# Editing a nanobody against an AraC/XylS-type helix-turn-helix protein

A phenylalanine on one of the target's helices sits at the center of this binding site, surrounded by side chains from the nanobody's framework and its CDR loops. The target is an HTH araC/xylS-type domain-containing protein from Bacillales.

Target sequence: MESGAFAAFEQIKSKLENAYMDHHRIEKMAEEYGISASYLRKLFLKYTGMGPKEYHMHIQNQQACRYLTFTDYPVREIAKLCGFYEEYHFSKMFKQLNGVSPTAYRSSQRTGE

Starting nanobody: QWQLVESGGGLVQAGGSLRLSCTASGFIFSILDIGWYRQTAGNEREWVALIFSDGITHYADSVKGRFTISRDNAKNTVYLQMNSLKPEDTAVYYCTAGVWDSRRGRNFPYWGQGTPVTVSS

Computed backbone of the complex, before any changes:
């Protein structure tokens, strides 16, 4: 029982990490792997410190920071690469998590020493 | 401690090819994201290509289909194969590397000193 639920958690976590650009319906994913959404949330809190939706957003943010630092992709393209249909939703999420706009973040990375 | 050393630049005629190398030391190479930028006099650095630590690659539109970035973790080296070179590709090419620094909440990019490439008509 514990190994089966933990395996489901690990597969879902891996999917959020590897397919971070895809839209994920957490409740449906839990159902497909045979565990309740509530129990999946408890496992995510235990092993990652955040719920599965917050974890997905955390991964999206990390990838956004990598693209902003190491490419000249326009912010609109980075938003799409990270799974956002609209740039303003991406920029709002990014500023909420990082405290600065994507453009300001990129500028700070280019002047780093 | 750390060092990024570019090599392979030089003079080549339009239509020709060059392979640039970036060798990293003082890093844990397998976790590095490594990219190439280029710069012409009087302009800001322009992104060319990126290879993530997991091997996923990205290219600027201006070089797609002509340039290929690759990595050899055994040699701590990233290569930029530049084919079908144009005079517009003339620049100093810089290797850059970095990892996510969770304490600073950002990547911490490191830069090499550059290797000049001249593409003549």

All structures and binding effects here are computed, not measured, and may be mistaken. Residues are numbered sequentially along each chain, without an antibody numbering scheme, which makes the central target residue F70. Each round edits the reference, the best design so far, and is judged against it.

## Round 1: F52W+H58Y

In the binder's CDR2, F52 rests against target R66 and Y67, while H58 packs with and hydrogen-bonds to target Y67 and Y73. Enlarging both rings greatly reduces predicted binding, and the start remains the reference. The variant cannot be placed reliably on the target. Crowding is plausible, but neither edit can be singled out.

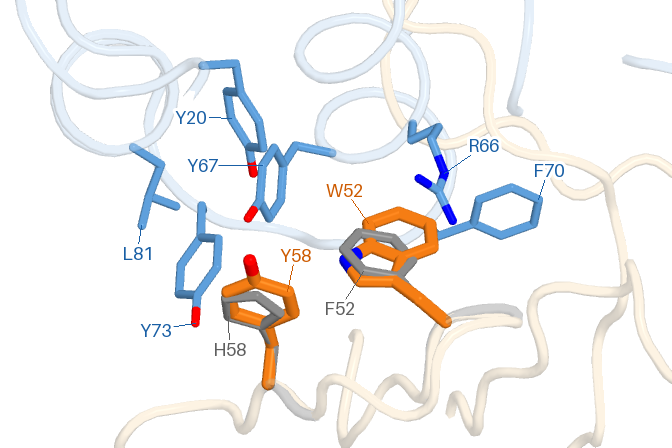
F52W+H58Y overlaid on the reference pose near target R66, Y67 and Y73, with old side chains gray, new ones orange and target residues blue. Only one of the repeated predictions is pictured each time, with dashes for its possible hydrogen bonds; only those that persist from model to model count as bonds in the text.

## Round 2: D33E+R106S

D33 in CDR1 forms a salt bridge with target R66 and touches F70, and R106 in CDR3 lies against target Y105. The pair is computed to be unfavorable and is dropped. No dependable structure shows whether the longer acid or the loss of arginine is responsible.

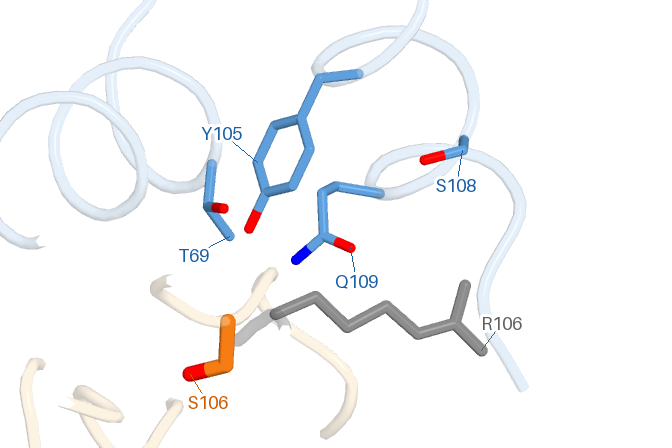
R106S overlaid on the reference pose near target Y105 and Q109.

## Round 3: W100L

W100 in CDR3 contacts target C65. Leucine here is predicted to destabilize the complex severely, so tryptophan stays. The variant's binding mode is uncertain, but this single edit suggests that a smaller hydrophobic group cannot replace the broad indole ring.

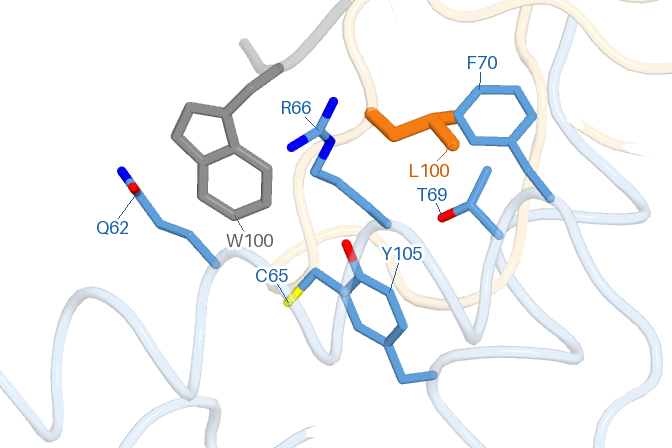
W100L overlaid on the reference pose near target Q62, C65 and R66.

## Round 4: F52M+N107D

Binder F52 covers target R66 and Y67. N107 in CDR3 touches target T69 and F70, hydrogen-bonding to T69 and, through its own backbone, to Q109. The variant is a much poorer predicted binder and is set aside. Its geometry is unresolved, and either the lost ring or the added charge could be costly.

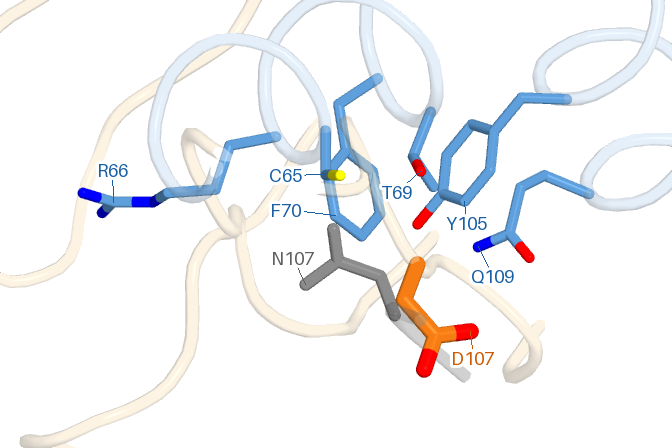
N107D overlaid on the reference pose near target T69, F70 and Q109.

## Round 5: A97V+N107D

A97 in CDR3 only grazes target F70, while N107 bonds to target T69 and Q109. Together the edits are predicted to be strongly deleterious, and neither is kept. No trustworthy complex emerges. Two large losses now share N107D, which casts suspicion on aspartate without isolating it.

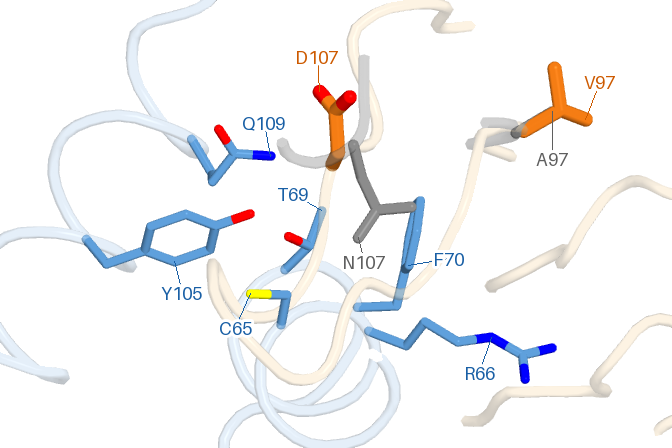
A97V+N107D overlaid on the reference pose near target T69 and F70.

## Round 6: N107W

Binder N107, the small polar partner of target T69, becomes a large aromatic residue. Predicted binding is improved, and this variant becomes the reference.

W107 gives up the hydrogen bond to T69 but keeps the backbone bond to Q109, and its packing spreads from target T69 and F70 to C65 and R66. Binder D33 no longer leans on F70. Covering more of the helix probably outweighs these losses.

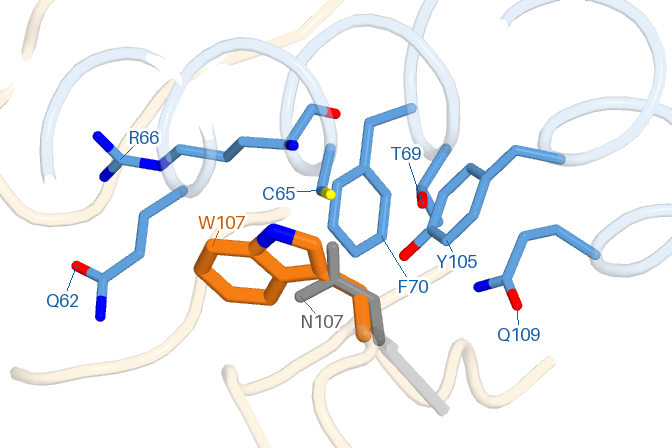
N107W beside target C65, R66, T69 and F70.

## Round 7: G98F

G98 in CDR3 has minimal contact with target F70. Adding a phenyl ring leaves predicted binding essentially unchanged, so the reference keeps glycine.

F98 meets target T69 and F70, and binder D33 and F52 gain contact with F70. However, binder W47 loses its hydrogen bond to the F70 backbone, W100 leaves target Q62, and W107 leaves C65. The gains and losses appear to cancel.

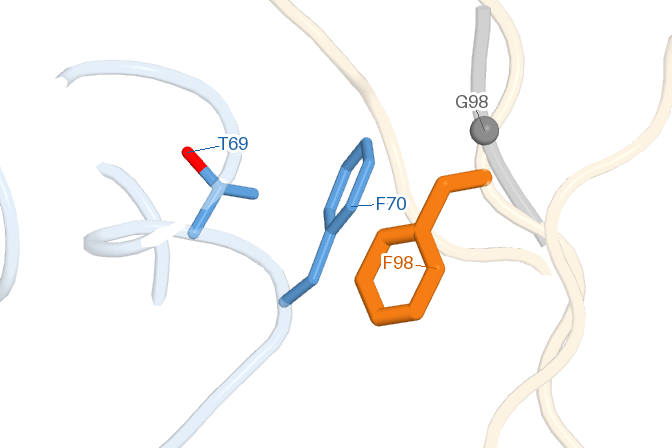
G98F beside target T69 and F70.

## Round 8: S53N+P109Y

S53 in CDR2 scarcely reaches target R66, and P109 in CDR3 sits against T69 and F70. The combination is predicted to stabilize the complex, and both edits join W107 in the reference.

N53 hydrogen-bonds to R66, while Y109 preserves proline's contacts and bonds to the backbone of target Q109. Binder W107 trades packing on T69 for Q62, and H58 loses its bond to target Y67. Either new hydrogen bond could contribute to the gain.

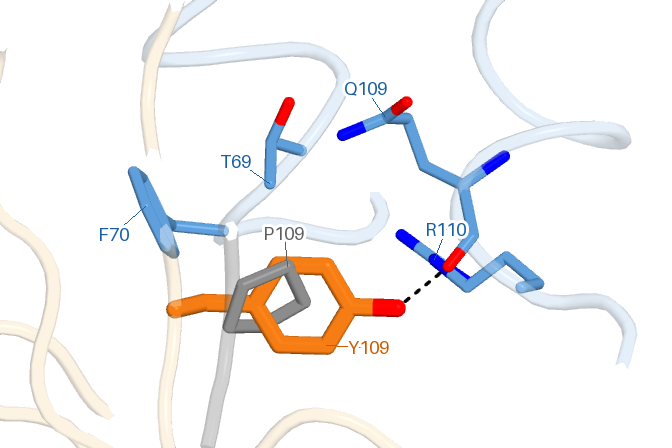
P109Y beside target T69, F70 and Q109.

## Round 9: W107K+Y109S

Binder W107 now spans target Q62, C65, R66 and F70 and bonds to the Q62 backbone. Y109 covers T69 and F70 and bonds to target Q109. Replacing both is computed to be highly unfavorable, and the reference stands. There is no reliable model of the complex, though removing two rings probably strips away much of the packing around F70.

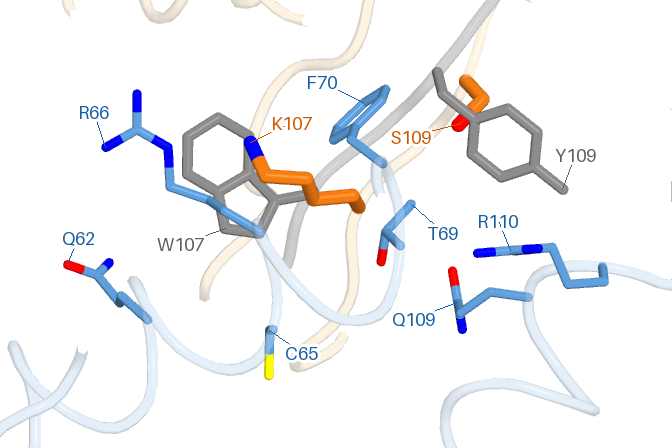
W107K+Y109S with target Q62, R66, T69 and F70.

## Round 10: G98V+F108L

G98 and F108, both in CDR3, only brush target F70. Predicted binding is reduced, so neither edit is carried forward.

V98 packs against T69 and F70, and L108 lies just within reach of target E113. Despite some added contacts elsewhere, binder W47 and W107 lose their bonds to the target backbone, and W100 leaves Q62. As with G98F, filling position 98 may displace its neighbors, although F108L could also matter.

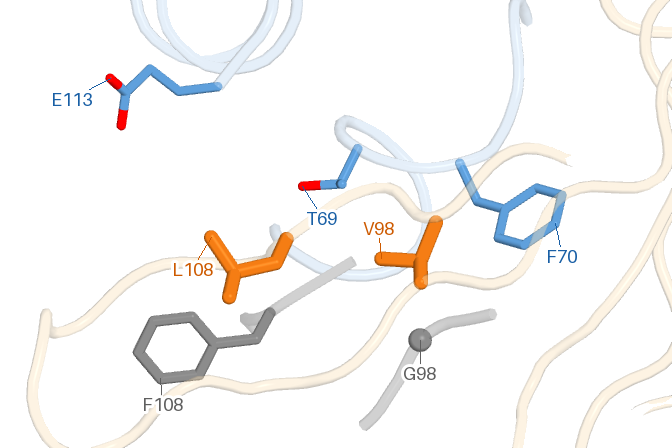
G98V+F108L with target T69, F70 and E113.

## Round 11: F108M+Y109R

Binder F108 is at the fringe of target F70, while Y109 packs against T69 and F70 and bonds to the backbone of target Q109. The result is a better predicted binder, and the reference takes both edits.

M108 remains peripheral. R109 retains the packing and bonds to the T69 backbone instead. Arginine may suit this spot because its long stem can pack while its tip reaches a carbonyl near the helix end, but its effect is not separated from that of M108.

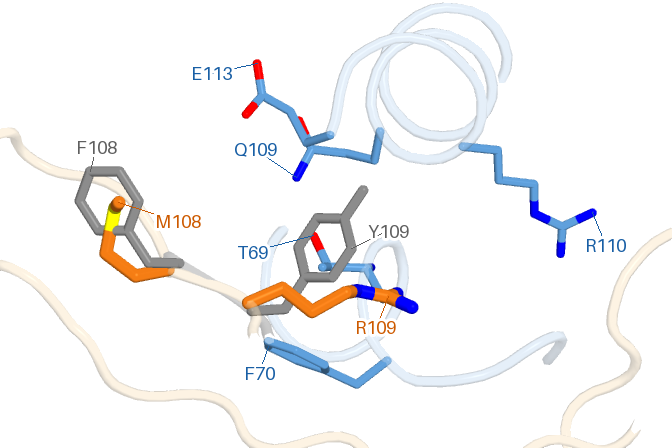
F108M+Y109R with target T69, F70, Q109 and R110.

## Round 12: F52D

Binder F52, lying against target R66 and Y67, becomes a short acid. Predicted binding is sharply reduced, and phenylalanine stays. D52 forms a salt bridge with R66, but the ring's packing disappears, as does the bond from binder N53 to R66. Charge pairing apparently cannot repay those losses.

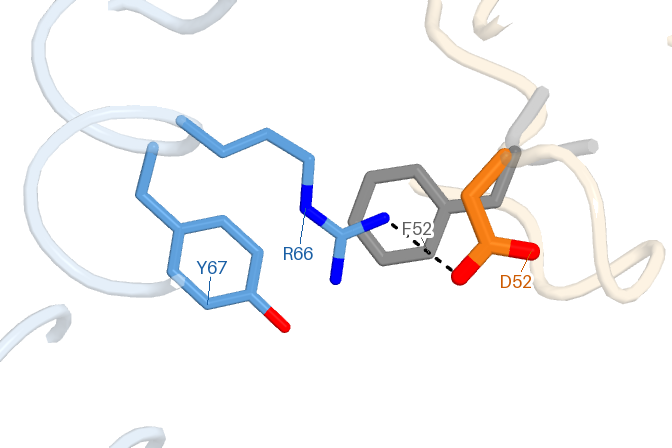
F52D beside target R66 and Y67.

## Round 13: Y59F

Y59 in CDR2 makes only glancing contact with target Y73. Removing its hydroxyl is predicted to be neutral, and the reference is retained. F59 is just as marginal, suggesting that the hydroxyl does little at the interface.

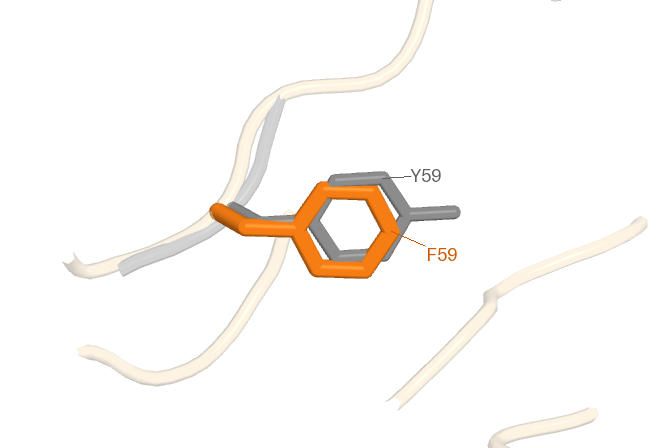
Y59F, with no target residue close enough to draw.

## Round 14: W100S

In the current reference, binder W100 rests on target Q62. Serine is predicted to be strongly deleterious and is not adopted. S100 makes no lasting target contact, and binder W107 loses both its packing and its hydrogen bond at Q62. W100 may therefore help position W107, which would also fit the result with leucine.

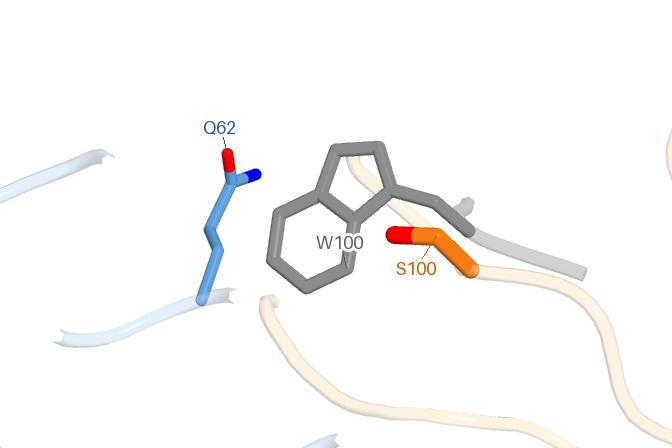
W100S beside target Q62.

## Round 15: D33E+W107T

Binder D33 pairs with target R66, and W107 stretches along the helix from Q62 to F70. These edits are predicted to destabilize the complex greatly and are discarded.

E33 keeps the salt bridge and touches F70, but T107 reaches only T69 and F70, and binder N53 loses its bond to R66. Reduced coverage of the helix is a likely cause, though D33E also appears in the unfavorable pair of round 2.

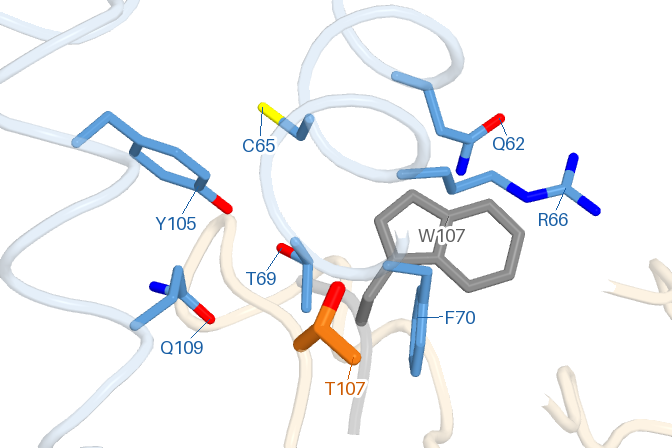
W107T with target Q62, C65, T69 and F70.

## Round 16: W107Y

Binder W107, which touches target Q62, C65, R66 and F70, is exchanged for another aromatic residue. The variant is a far poorer predicted binder, so tryptophan remains.

Y107 packs with R66, T69 and F70, and its backbone bonds to target Q109, but it misses Q62 and C65. Target F70 gains other binder contacts while losing R109. The indole's reach and its bond to Q62 seem to matter more than aromatic character alone.

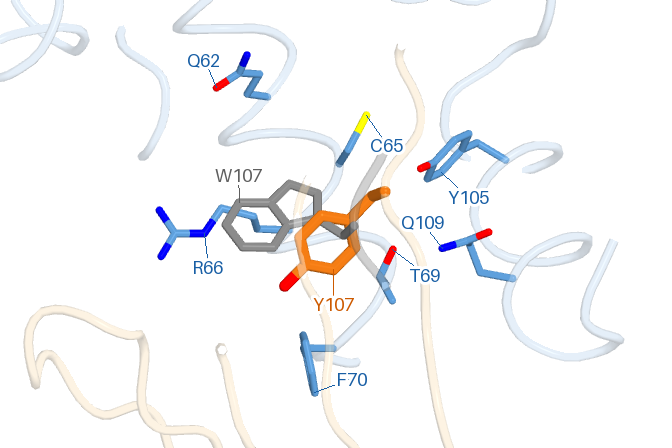
W107Y with target Q62, C65, R66 and F70.

## Round 17: Y59W+A97Y

Binder Y59 and A97 hardly contact target Y73 and F70, respectively. Enlarging both is computed to be very unfavorable, and the reference holds.

Neither new ring engages the target further. Binder N53 loses its bond to R66, W107 shifts its packing from Q62 to T69, and R109 comes near the like-charged target R110. The bulk may distort the loops, but which edit does so is unclear.

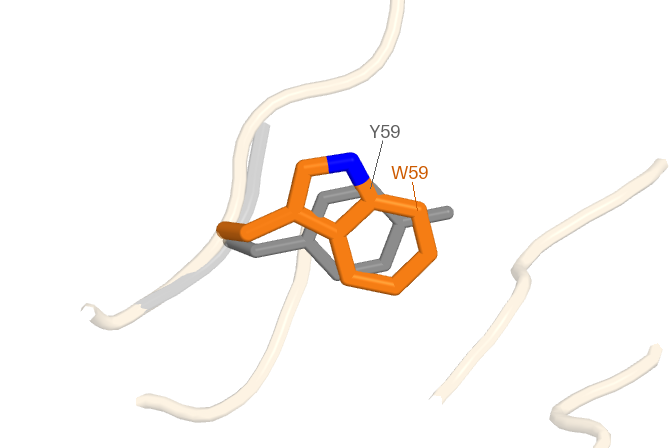
Y59W, with no target residue close enough to draw.

## Round 18: F52R

Binder F52, the neighbor of target R66 and Y67, becomes positively charged. Predicted binding is about the same, and the reference keeps phenylalanine.

R52 still packs against R66 despite their like charges, and it hydrogen-bonds to target Y20 and Y67. Binder H58 regains its bond to Y67 and touches target L81. These gains may offset the repulsion. Taken with F52D, this suggests that reach and packing count for more here than complementary charge.

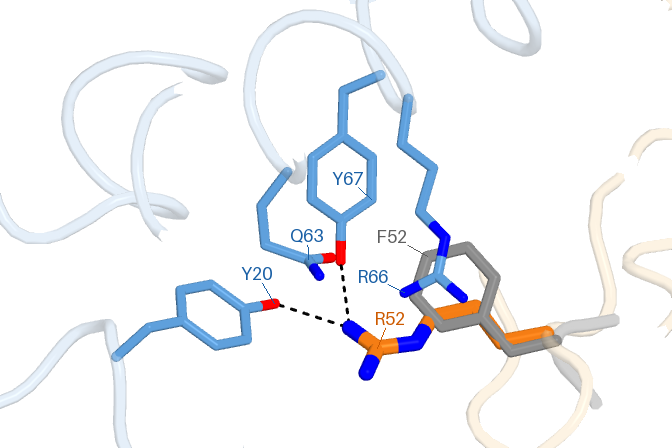
F52R with target Y20, R66 and Y67.

## Round 19: Y59L+W107Q

Binder Y59 skims target Y73, while W107 covers the helix and bonds to the Q62 backbone. The pair is predicted to be deleterious and is not kept.

L59 has no persistent target contact. Q107 packs with R66, T69 and F70 but misses Q62 and C65, although binder W100 picks up C65. Losing Q62 echoes the threonine and tyrosine variants and may explain the decline, with a contribution from Y59L still possible.

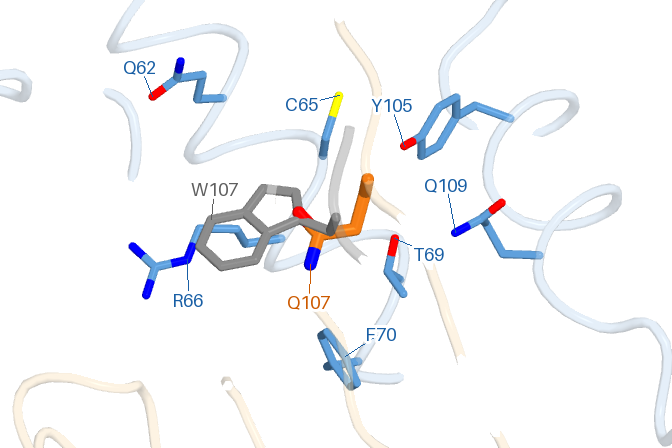
W107Q with target Q62, C65, R66 and F70.

## The resulting design

The best design is the reference from round 11, which carries S53N+N107W+F108M+P109R. It is a far better predicted binder than the start, and its interface is modelled with confidence.

Final nanobody: QWQLVESGGGLVQAGGSLRLSCTASGFIFSILDIGWYRQTAGNEREWVALIFNDGITHYADSVKGRFTISRDNAKNTVYLQMNSLKPEDTAVYYCTAGVWDSRRGRWMRYWGQGTPVTVSS

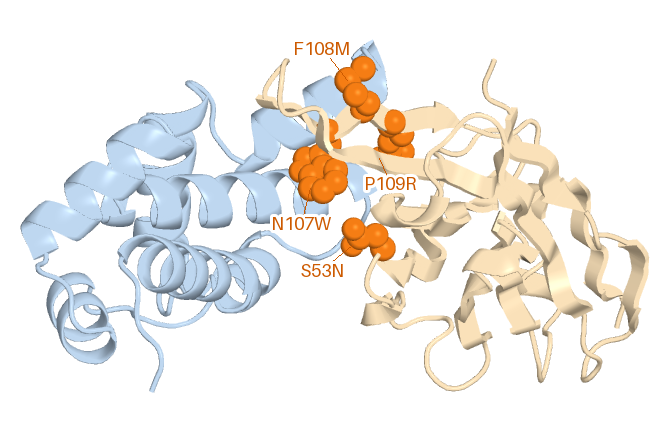
The whole final complex, with the target pale blue, the binder pale orange and the side chains that differ from the start as orange spheres.

## What this target wants from a binder

The predictions favor enclosing target F70 and covering its helix back to Q62. Binder Y37, L50, W107 and R109 surround F70, while Y37, W47, W107 and R109 hydrogen-bond to the target backbone. Tryptophan is preferred at both 100 and 107 over every alternative tried. At 109, a long side chain that both packs and donates a hydrogen bond appears useful, though the evidence comes from paired edits.

In the model, target R66 is held by the binder's acidic D33, polar N53 and aromatic F52, for which arginine is a comparable substitute. Binder H58 and W47 cover target Y67 and the T71 to Y73 loop, and framework E44 pairs with target R110.

The predictions argue against shrinking either CDR3 tryptophan, trading the packing at 52 for a short acid, or enlarging 59 and 97 together. Extra contact with F70 from position 98 brings no predicted gain, probably because it costs contacts that the binder already makes.